Engineer: Which surface of the target, the tRNA(fMet)-specific endonuclease VapC, does this nanobody cover?

Analyst: A patch of helices and adjoining loops, where aromatic and aliphatic side chains lie beside charged ones. All structures here are predictions, and calculation rather than measurement decides whether a substitution helps, harms or preserves binding.

Engineer: The target sequence is: MIYVLDTHVLIWYFIGSKRLKRKLREKIEEVRNAGGRLLVPTIVLAEALAIAEKGKVKFDFQDMYQLIKNESEFEIISFSPEILEEVLHTQIPEIHDRIIVATAKFYKAWILTKDKIIRESGEVEKL

The starting nanobody, our first template, is: QVQLQESGGGLVQAGGSLRLSCAASGTTSSIKSMGWYRQAPGKERELVAGINSYGIRNYADSVKGRFTISRDNAKNTVYLQMNSLKPEDTAVYYCAVGDDLNLDLNPSKLYWGQGTQVTVSS

Here is the predicted structure of the unmutated complex.
Amino acid sequence: MIYVLDTHVLIWYFIGSKRLKRKLREKIEEVRNAGGRLLVPTIVLAEALAIAEKGKVKFDFQDMYQLIKNESEFEIISFSPEILEEVLHTQIPEIHDRIIVATAKFYKAWILTKDKIIRESGEVEKL
Amino acid sequence: QVQLQESGGGLVQAGGSLRLSCAASGTTSSIKSMGWYRQAPGKERELVAGINSYGIRNYADSVKGRFTISRDNAKNTVYLQMNSLKPEDTAVYYCAVGDDLNLDLNPSKLYWGQGTQVTVSS
Repeated sequence: MIYVLDTHVLIWYFIGSKRLKRKLREKIEEVRNAGGRLLVPTIVLAEALAIAEKGKVKFDFQDMYQLIKNESEFEIISFSPEILEEVLHTQIPEIHDRIIVATAKFYKAWILTKDKIIRESGEVEKL
Repeated sequence: QVQLQESGGGLVQAGGSLRLSCAASGTTSSIKSMGWYRQAPGKERELVAGINSYGIRNYADSVKGRFTISRDNAKNTVYLQMNSLKPEDTAVYYCAVGDDLNLDLNPSKLYWGQGTQVTVSS
């Protein structure tokens, strides 16, 4: 099973936020323990950096980034021209979410998200 | 029960360095986060730095770049390296631990040390 993490799920997981539902946290831990694949799009990392720099959520971005780079269960996925082709066929209003969903579609992945618009879109499998 | 032992405080000249240590003992298997708070006379206790069991850290803006928190999981010990100390850093420093990964710790869920005095003279 392949899973894509959206920006808030990624941040909430690593900082231990109670905003991340227990079911989603347990799924991430299950995938990591089973040697599954957790995809982190570069747009998600860019958004996480912006959130850390604005100070709305207190965490060290470099700590999170180094953990992601060094853990084999996490795979950083570039925003490629091939994924841009998928974006053209993805009906999500906000462009950052659209890129995240298109990445999940490209990899035949499920998405780990709390975003109601993404969950209700029917564009991609979700948990 | 968790017991916390702080050490490393003292008197130092401005621009100097200190390293605080806090060792946790007792029922430590539930500890998911550790951190340092400080309280200057007449002020409220404030978070200085925190670290969770994943190794994600946070810092108060006033200490960012000068203070470094680190953790030795095998010893259940947290450290605070304090460099470029200023008179404004003078306070009692408290070690705190929690059973939650959440770095925005609410004090009601924390176990506290007794505190160690840090005095920075100009």

Each chain is numbered sequentially, without an antibody scheme. Substitutions are in the binder, and the template is always the best design so far. What does p.Asp104Ile in CDR3 do?

Analyst: It ranks far lower. Asp104 has no stable target contact, and the isoleucine variant yields no reliable pose. The aspartate may support the loop's shape, but contacts cannot tell us.

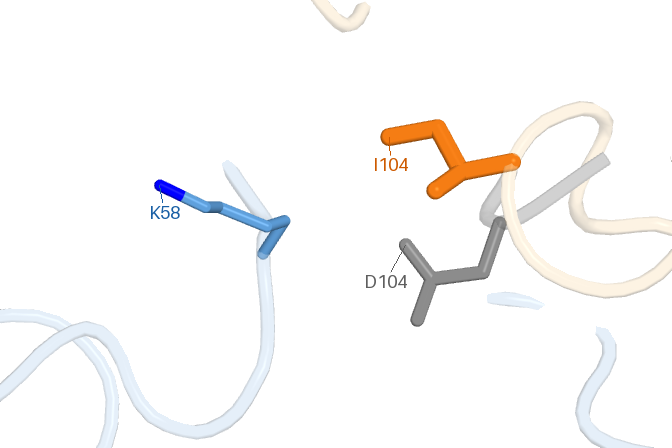
Binder p.Asp104Ile beside target Lys58, with the old side chain gray, the new one orange and target residues blue. Here and below, any dashes link polar atoms that lie close in one sampled model; only those that persist from model to model count as bonds in the text.

Engineer: And next door, p.Leu105Ser?

Analyst: The calculation strongly disfavors it. Leu105 also lacks a lasting contact, and the variant cannot be placed with confidence, so the cause is unclear.

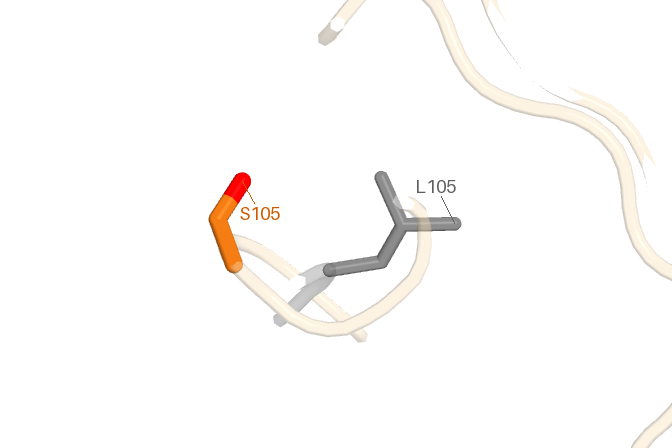
Binder p.Leu105Ser laid onto the earlier pose, with no target residue near enough to draw.

Engineer: What about p.Asn58Ala in CDR2?

Analyst: This is a better predicted binder and becomes the template. Both asparagine and alanine rest against target Lys58, suggesting that a methyl group suffices and the polar amide is dispensable.

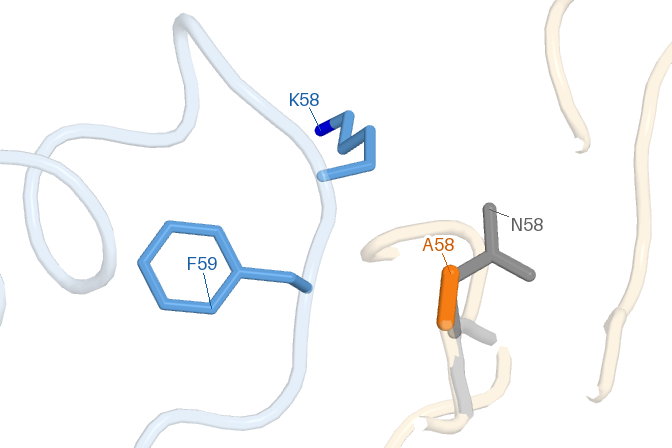
Binder p.Asn58Ala with target Lys58 and Phe59.

Engineer: Back in CDR3, how does p.Asn102Ser fare?

Analyst: Its rank is essentially unchanged, so the template stays. Asn102 lies against target Gly16 and Ser17, with a main-chain hydrogen bond to Gly16, whereas serine only grazes Ile15 and Gly16. Binder Lys109 also leaves the like-charged target Lys18, which may offset the loss.

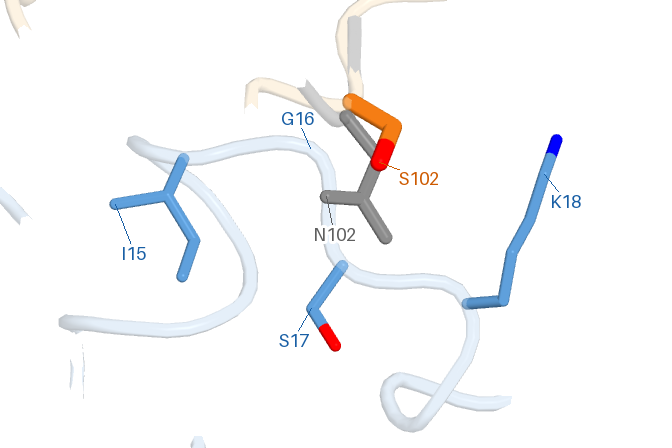
Binder p.Asn102Ser with target Ile15, Gly16, Ser17 and Lys18.

Engineer: And p.Tyr54Val in CDR2?

Analyst: It is expected to enhance affinity and is carried forward. Tyrosine hydrogen-bonds to target Tyr13 and Glu29 and packs against Tyr13 and Phe14. Valine instead meets target Leu67, and the pose shifts. Binder Asp100 now touches target Ser17, binder Leu101 gains packing and a backbone hydrogen bond with target Ile15, and the close approach of the lysines disappears. The benefit may come from this repositioning.

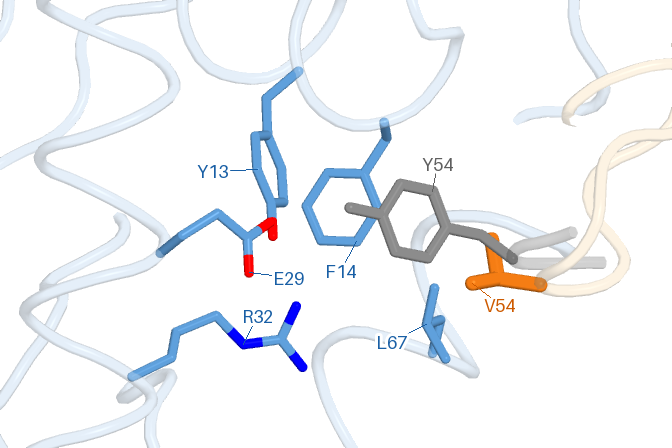
Binder p.Tyr54Val with target Tyr13, Phe14, Glu29, Arg32 and Leu67.

Engineer: What happens with p.Asn106Glu in CDR3?

Analyst: The variant is much less likely to bind, by the model. Neither residue holds a target contact, but the new contacts of binder Asp100 and Leu101 vanish, suggesting an indirect effect on the loop in this template.

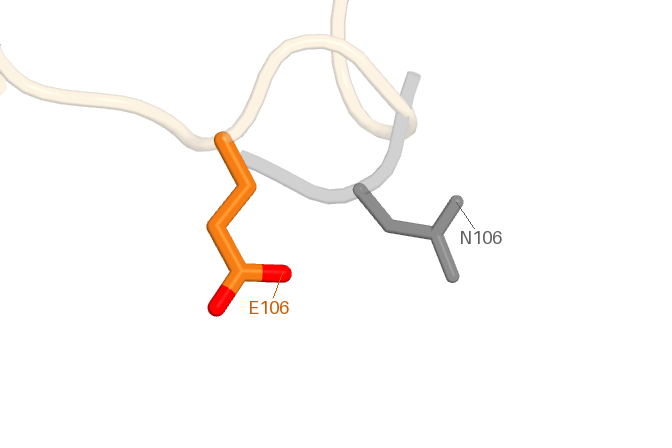
Binder p.Asn106Glu, with the old binder laid onto the new pose and no target residue near enough to draw.

Engineer: And p.Tyr59Glu in CDR2?

Analyst: It ranks about level and is not kept. Tyrosine brushes target Lys58. In a different pose, glutamate packs against target Lys108, forming a salt bridge and a backbone hydrogen bond. That says little about the original site.

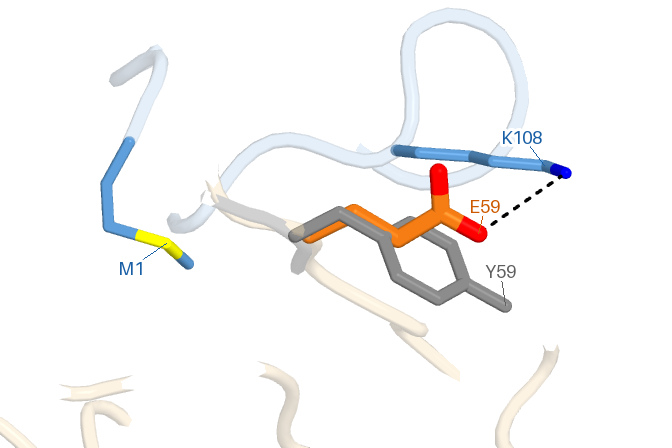
Binder p.Tyr59Glu with target Met1 and Lys108, the old binder laid onto the new pose.

Engineer: How about p.Leu103Ser in CDR3?

Analyst: The calculation disfavors it. In the starting design, Leu103 has a backbone hydrogen bond to target Ile15, but in this template neither leucine nor serine engages the target consistently. Contacts leave the drop unexplained.

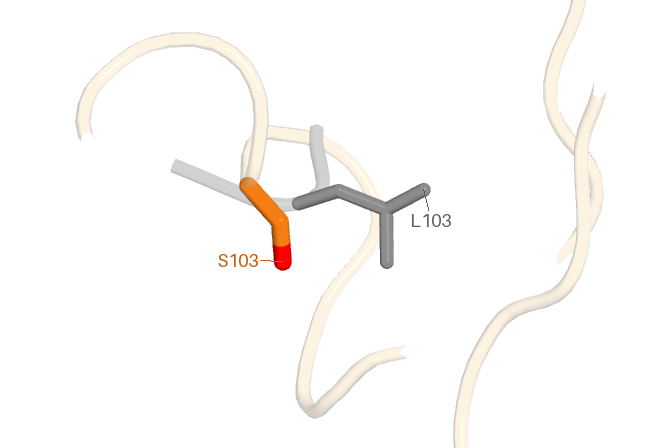
Binder p.Leu103Ser, with no target residue near enough to draw.

Engineer: What does p.Arg57Tyr do in CDR2?

Analyst: It gives a poorer predicted binder. Arginine forms a salt bridge with target Asp63, while its backbone hydrogen-bonds to Asp60 and Asp63. Tyrosine, in another pose, only skims target Lys108 and Ala109. The positive charge probably helps anchor the binder on this acidic patch.

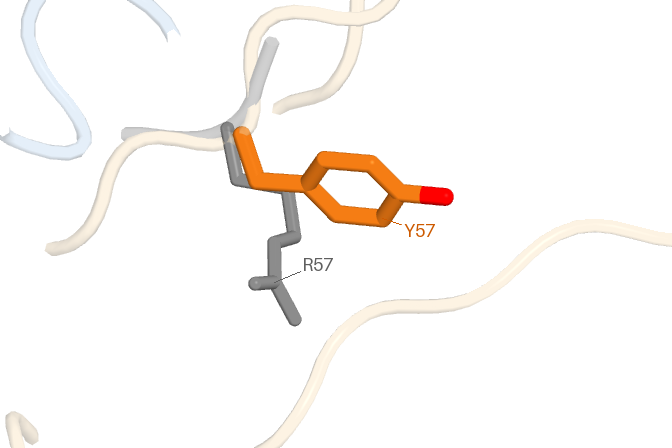
Binder p.Arg57Tyr, with the old binder laid onto the new pose and no target residue near enough to draw.

Engineer: This round combines p.Met34Ser in CDR1, p.Val54Tyr and p.Leu103Ser. What is the result?

Analyst: Together they rank lower. Positions 34 and 103 have no persistent target contact before or after. Tyr54 keeps valine's contact with target Leu67, adds Phe14 and hydrogen-bonds to Tyr13. However, binder Asp100 leaves target Ser17, and binder Leu101 loses its bond to target Ile15 and its packing on Phe59. Ser103 is disfavored alone, but the blame here cannot be apportioned.

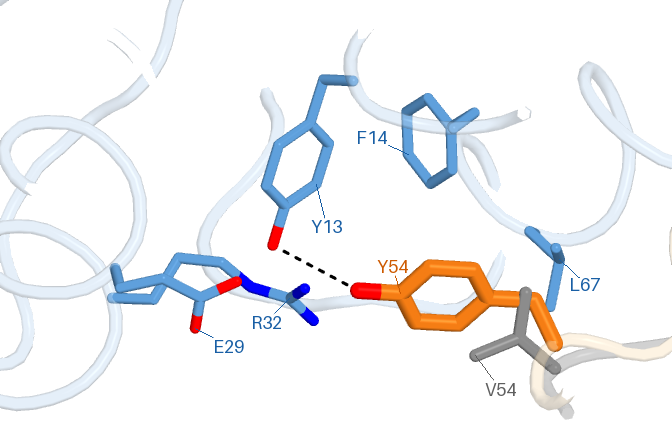
Binder p.Val54Tyr with target Tyr13, Phe14, Glu29, Arg32 and Leu67.

Engineer: And p.Val54Tyr with p.Leu105Ser and p.Asn106Glu?

Analyst: That combination is favored by the calculation and becomes the template. Tyr54 again adds target Tyr13 and Phe14 to the Leu67 contact. Ser105 lightly touches target Lys18, while position 106 still has no settled contact. Binder Asp100 loses target Ser17, but binder Leu101 keeps its hold. Ser105 and Glu106 each rank far lower alone in earlier templates, so context evidently matters, and no single substitution earns the credit.

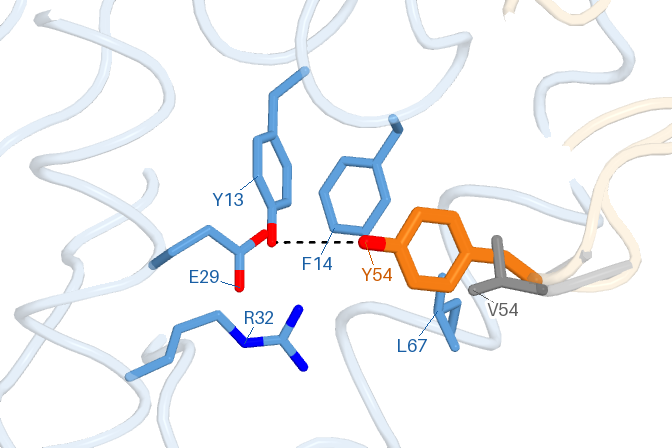
Binder p.Val54Tyr in this combination, with target Tyr13, Phe14, Glu29, Arg32 and Leu67.

Engineer: On that template, what about p.Asn102Ile?

Analyst: It is expected to reduce affinity sharply. Asn102 now lies against target Lys58 and hydrogen-bonds to its backbone, a bond isoleucine's side chain cannot make. Ile102 loses the contact, and binder Leu101 loses its Ile15 bond and Phe59 packing. A new hydrogen bond from binder Asp104 to target Ser17 apparently cannot compensate.

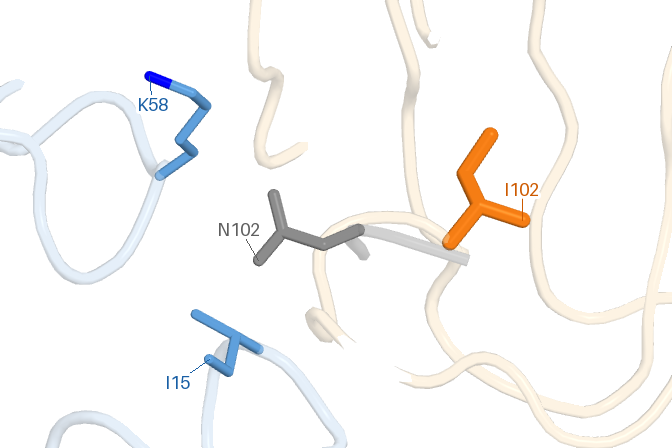
Binder p.Asn102Ile with target Ile15 and Lys58.

Engineer: And p.Asn102Asp?

Analyst: It ranks lower. Aspartate moves from target Lys58 to Ser17, and binder Leu101 lets go of target Ile15 and Phe59. Aspartate resembles asparagine in shape but lacks its amide donor, which may be what holds the loop here.

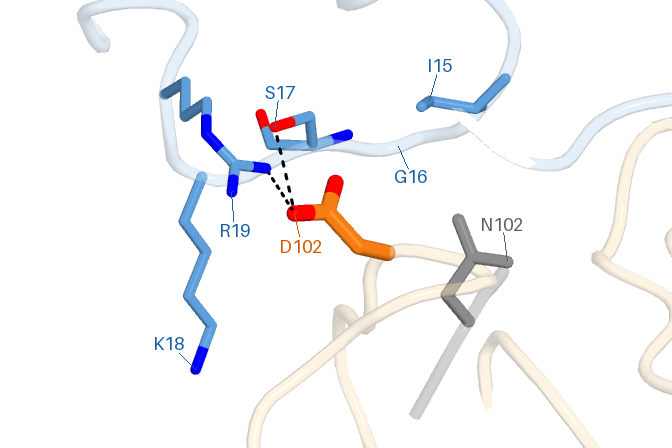
Binder p.Asn102Asp with target Ile15, Gly16, Ser17, Lys18 and Arg19, the old binder laid onto the new pose.

Engineer: What of p.Arg57Thr, p.Asn102Asp and p.Ser105Leu together?

Analyst: They make a far poorer predicted binder, with no trustworthy pose. The residues replaced engage target Asp60 and Asp63, Lys58 and, faintly, Lys18, respectively. Losing several supports at once may explain the fall, but their shares are unknown.

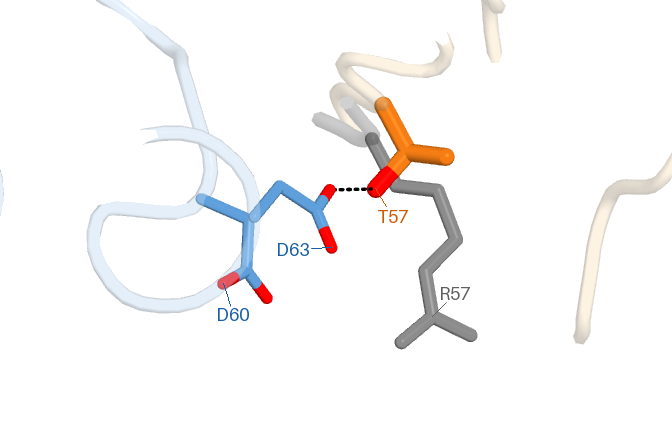
Binder p.Arg57Thr with target Asp60 and Asp63.

Engineer: And p.Asn102Trp?

Analyst: By the model, it is less likely to bind. Tryptophan still packs against target Lys58 but loses the backbone hydrogen bond, despite a new salt bridge between binder Asp99 and target Lys18. Packing seems an incomplete replacement for the amide.

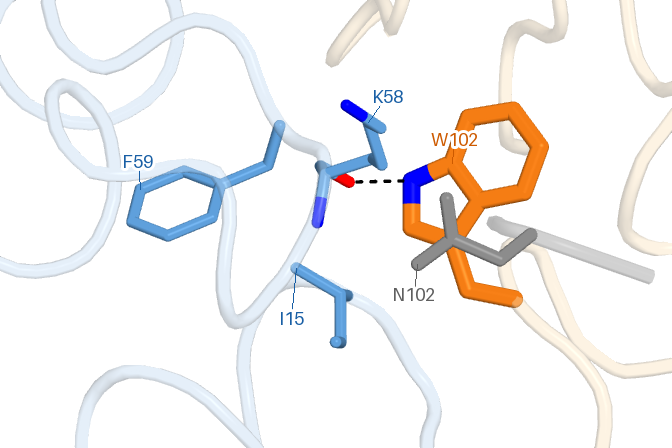
Binder p.Asn102Trp with target Ile15, Lys58 and Phe59.

Engineer: Which design is best overall?

Analyst: The one carrying p.Asn58Ala, p.Leu105Ser and p.Asn106Glu, with Tyr54 restored. It ranks far above the start and has a confidently predicted interface: QVQLQESGGGLVQAGGSLRLSCAASGTTSSIKSMGWYRQAPGKERELVAGINSYGIRAYADSVKGRFTISRDNAKNTVYLQMNSLKPEDTAVYYCAVGDDLNLDSEPSKLYWGQGTQVTVSS

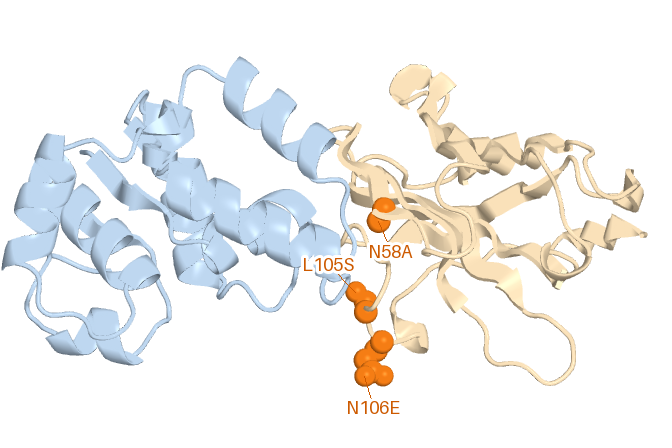
The final complex, with the target pale blue, the binder pale orange and side chains differing from the start as orange spheres.

Engineer: So what does this target want from a binder?

Analyst: The predictions favor hydrophobic side chains against target Phe14, Met64 and Leu67, supplied by binder Tyr54 and Ile56, although valine suits position 54 in one context. They favor positively charged Arg57 facing target Asp63 and small Ala58 against target Lys58. Binder Asn52 hydrogen-bonds to the target Phe14 backbone, and framework Asp61 pairs with target Lys58, though neither is varied.

In CDR3, the predictions favor nonpolar Leu101 against target Ile15 and Phe59, with the Asn102 amide reaching the target Lys58 backbone. They argue against tyrosine at 57 and against isoleucine, aspartate or tryptophan at 102 in the final pose. They also counsel caution at binder positions 103 to 106, where residues with little target contact still matter, and where Ser105 and Glu106 are favored only together, alongside Tyr54.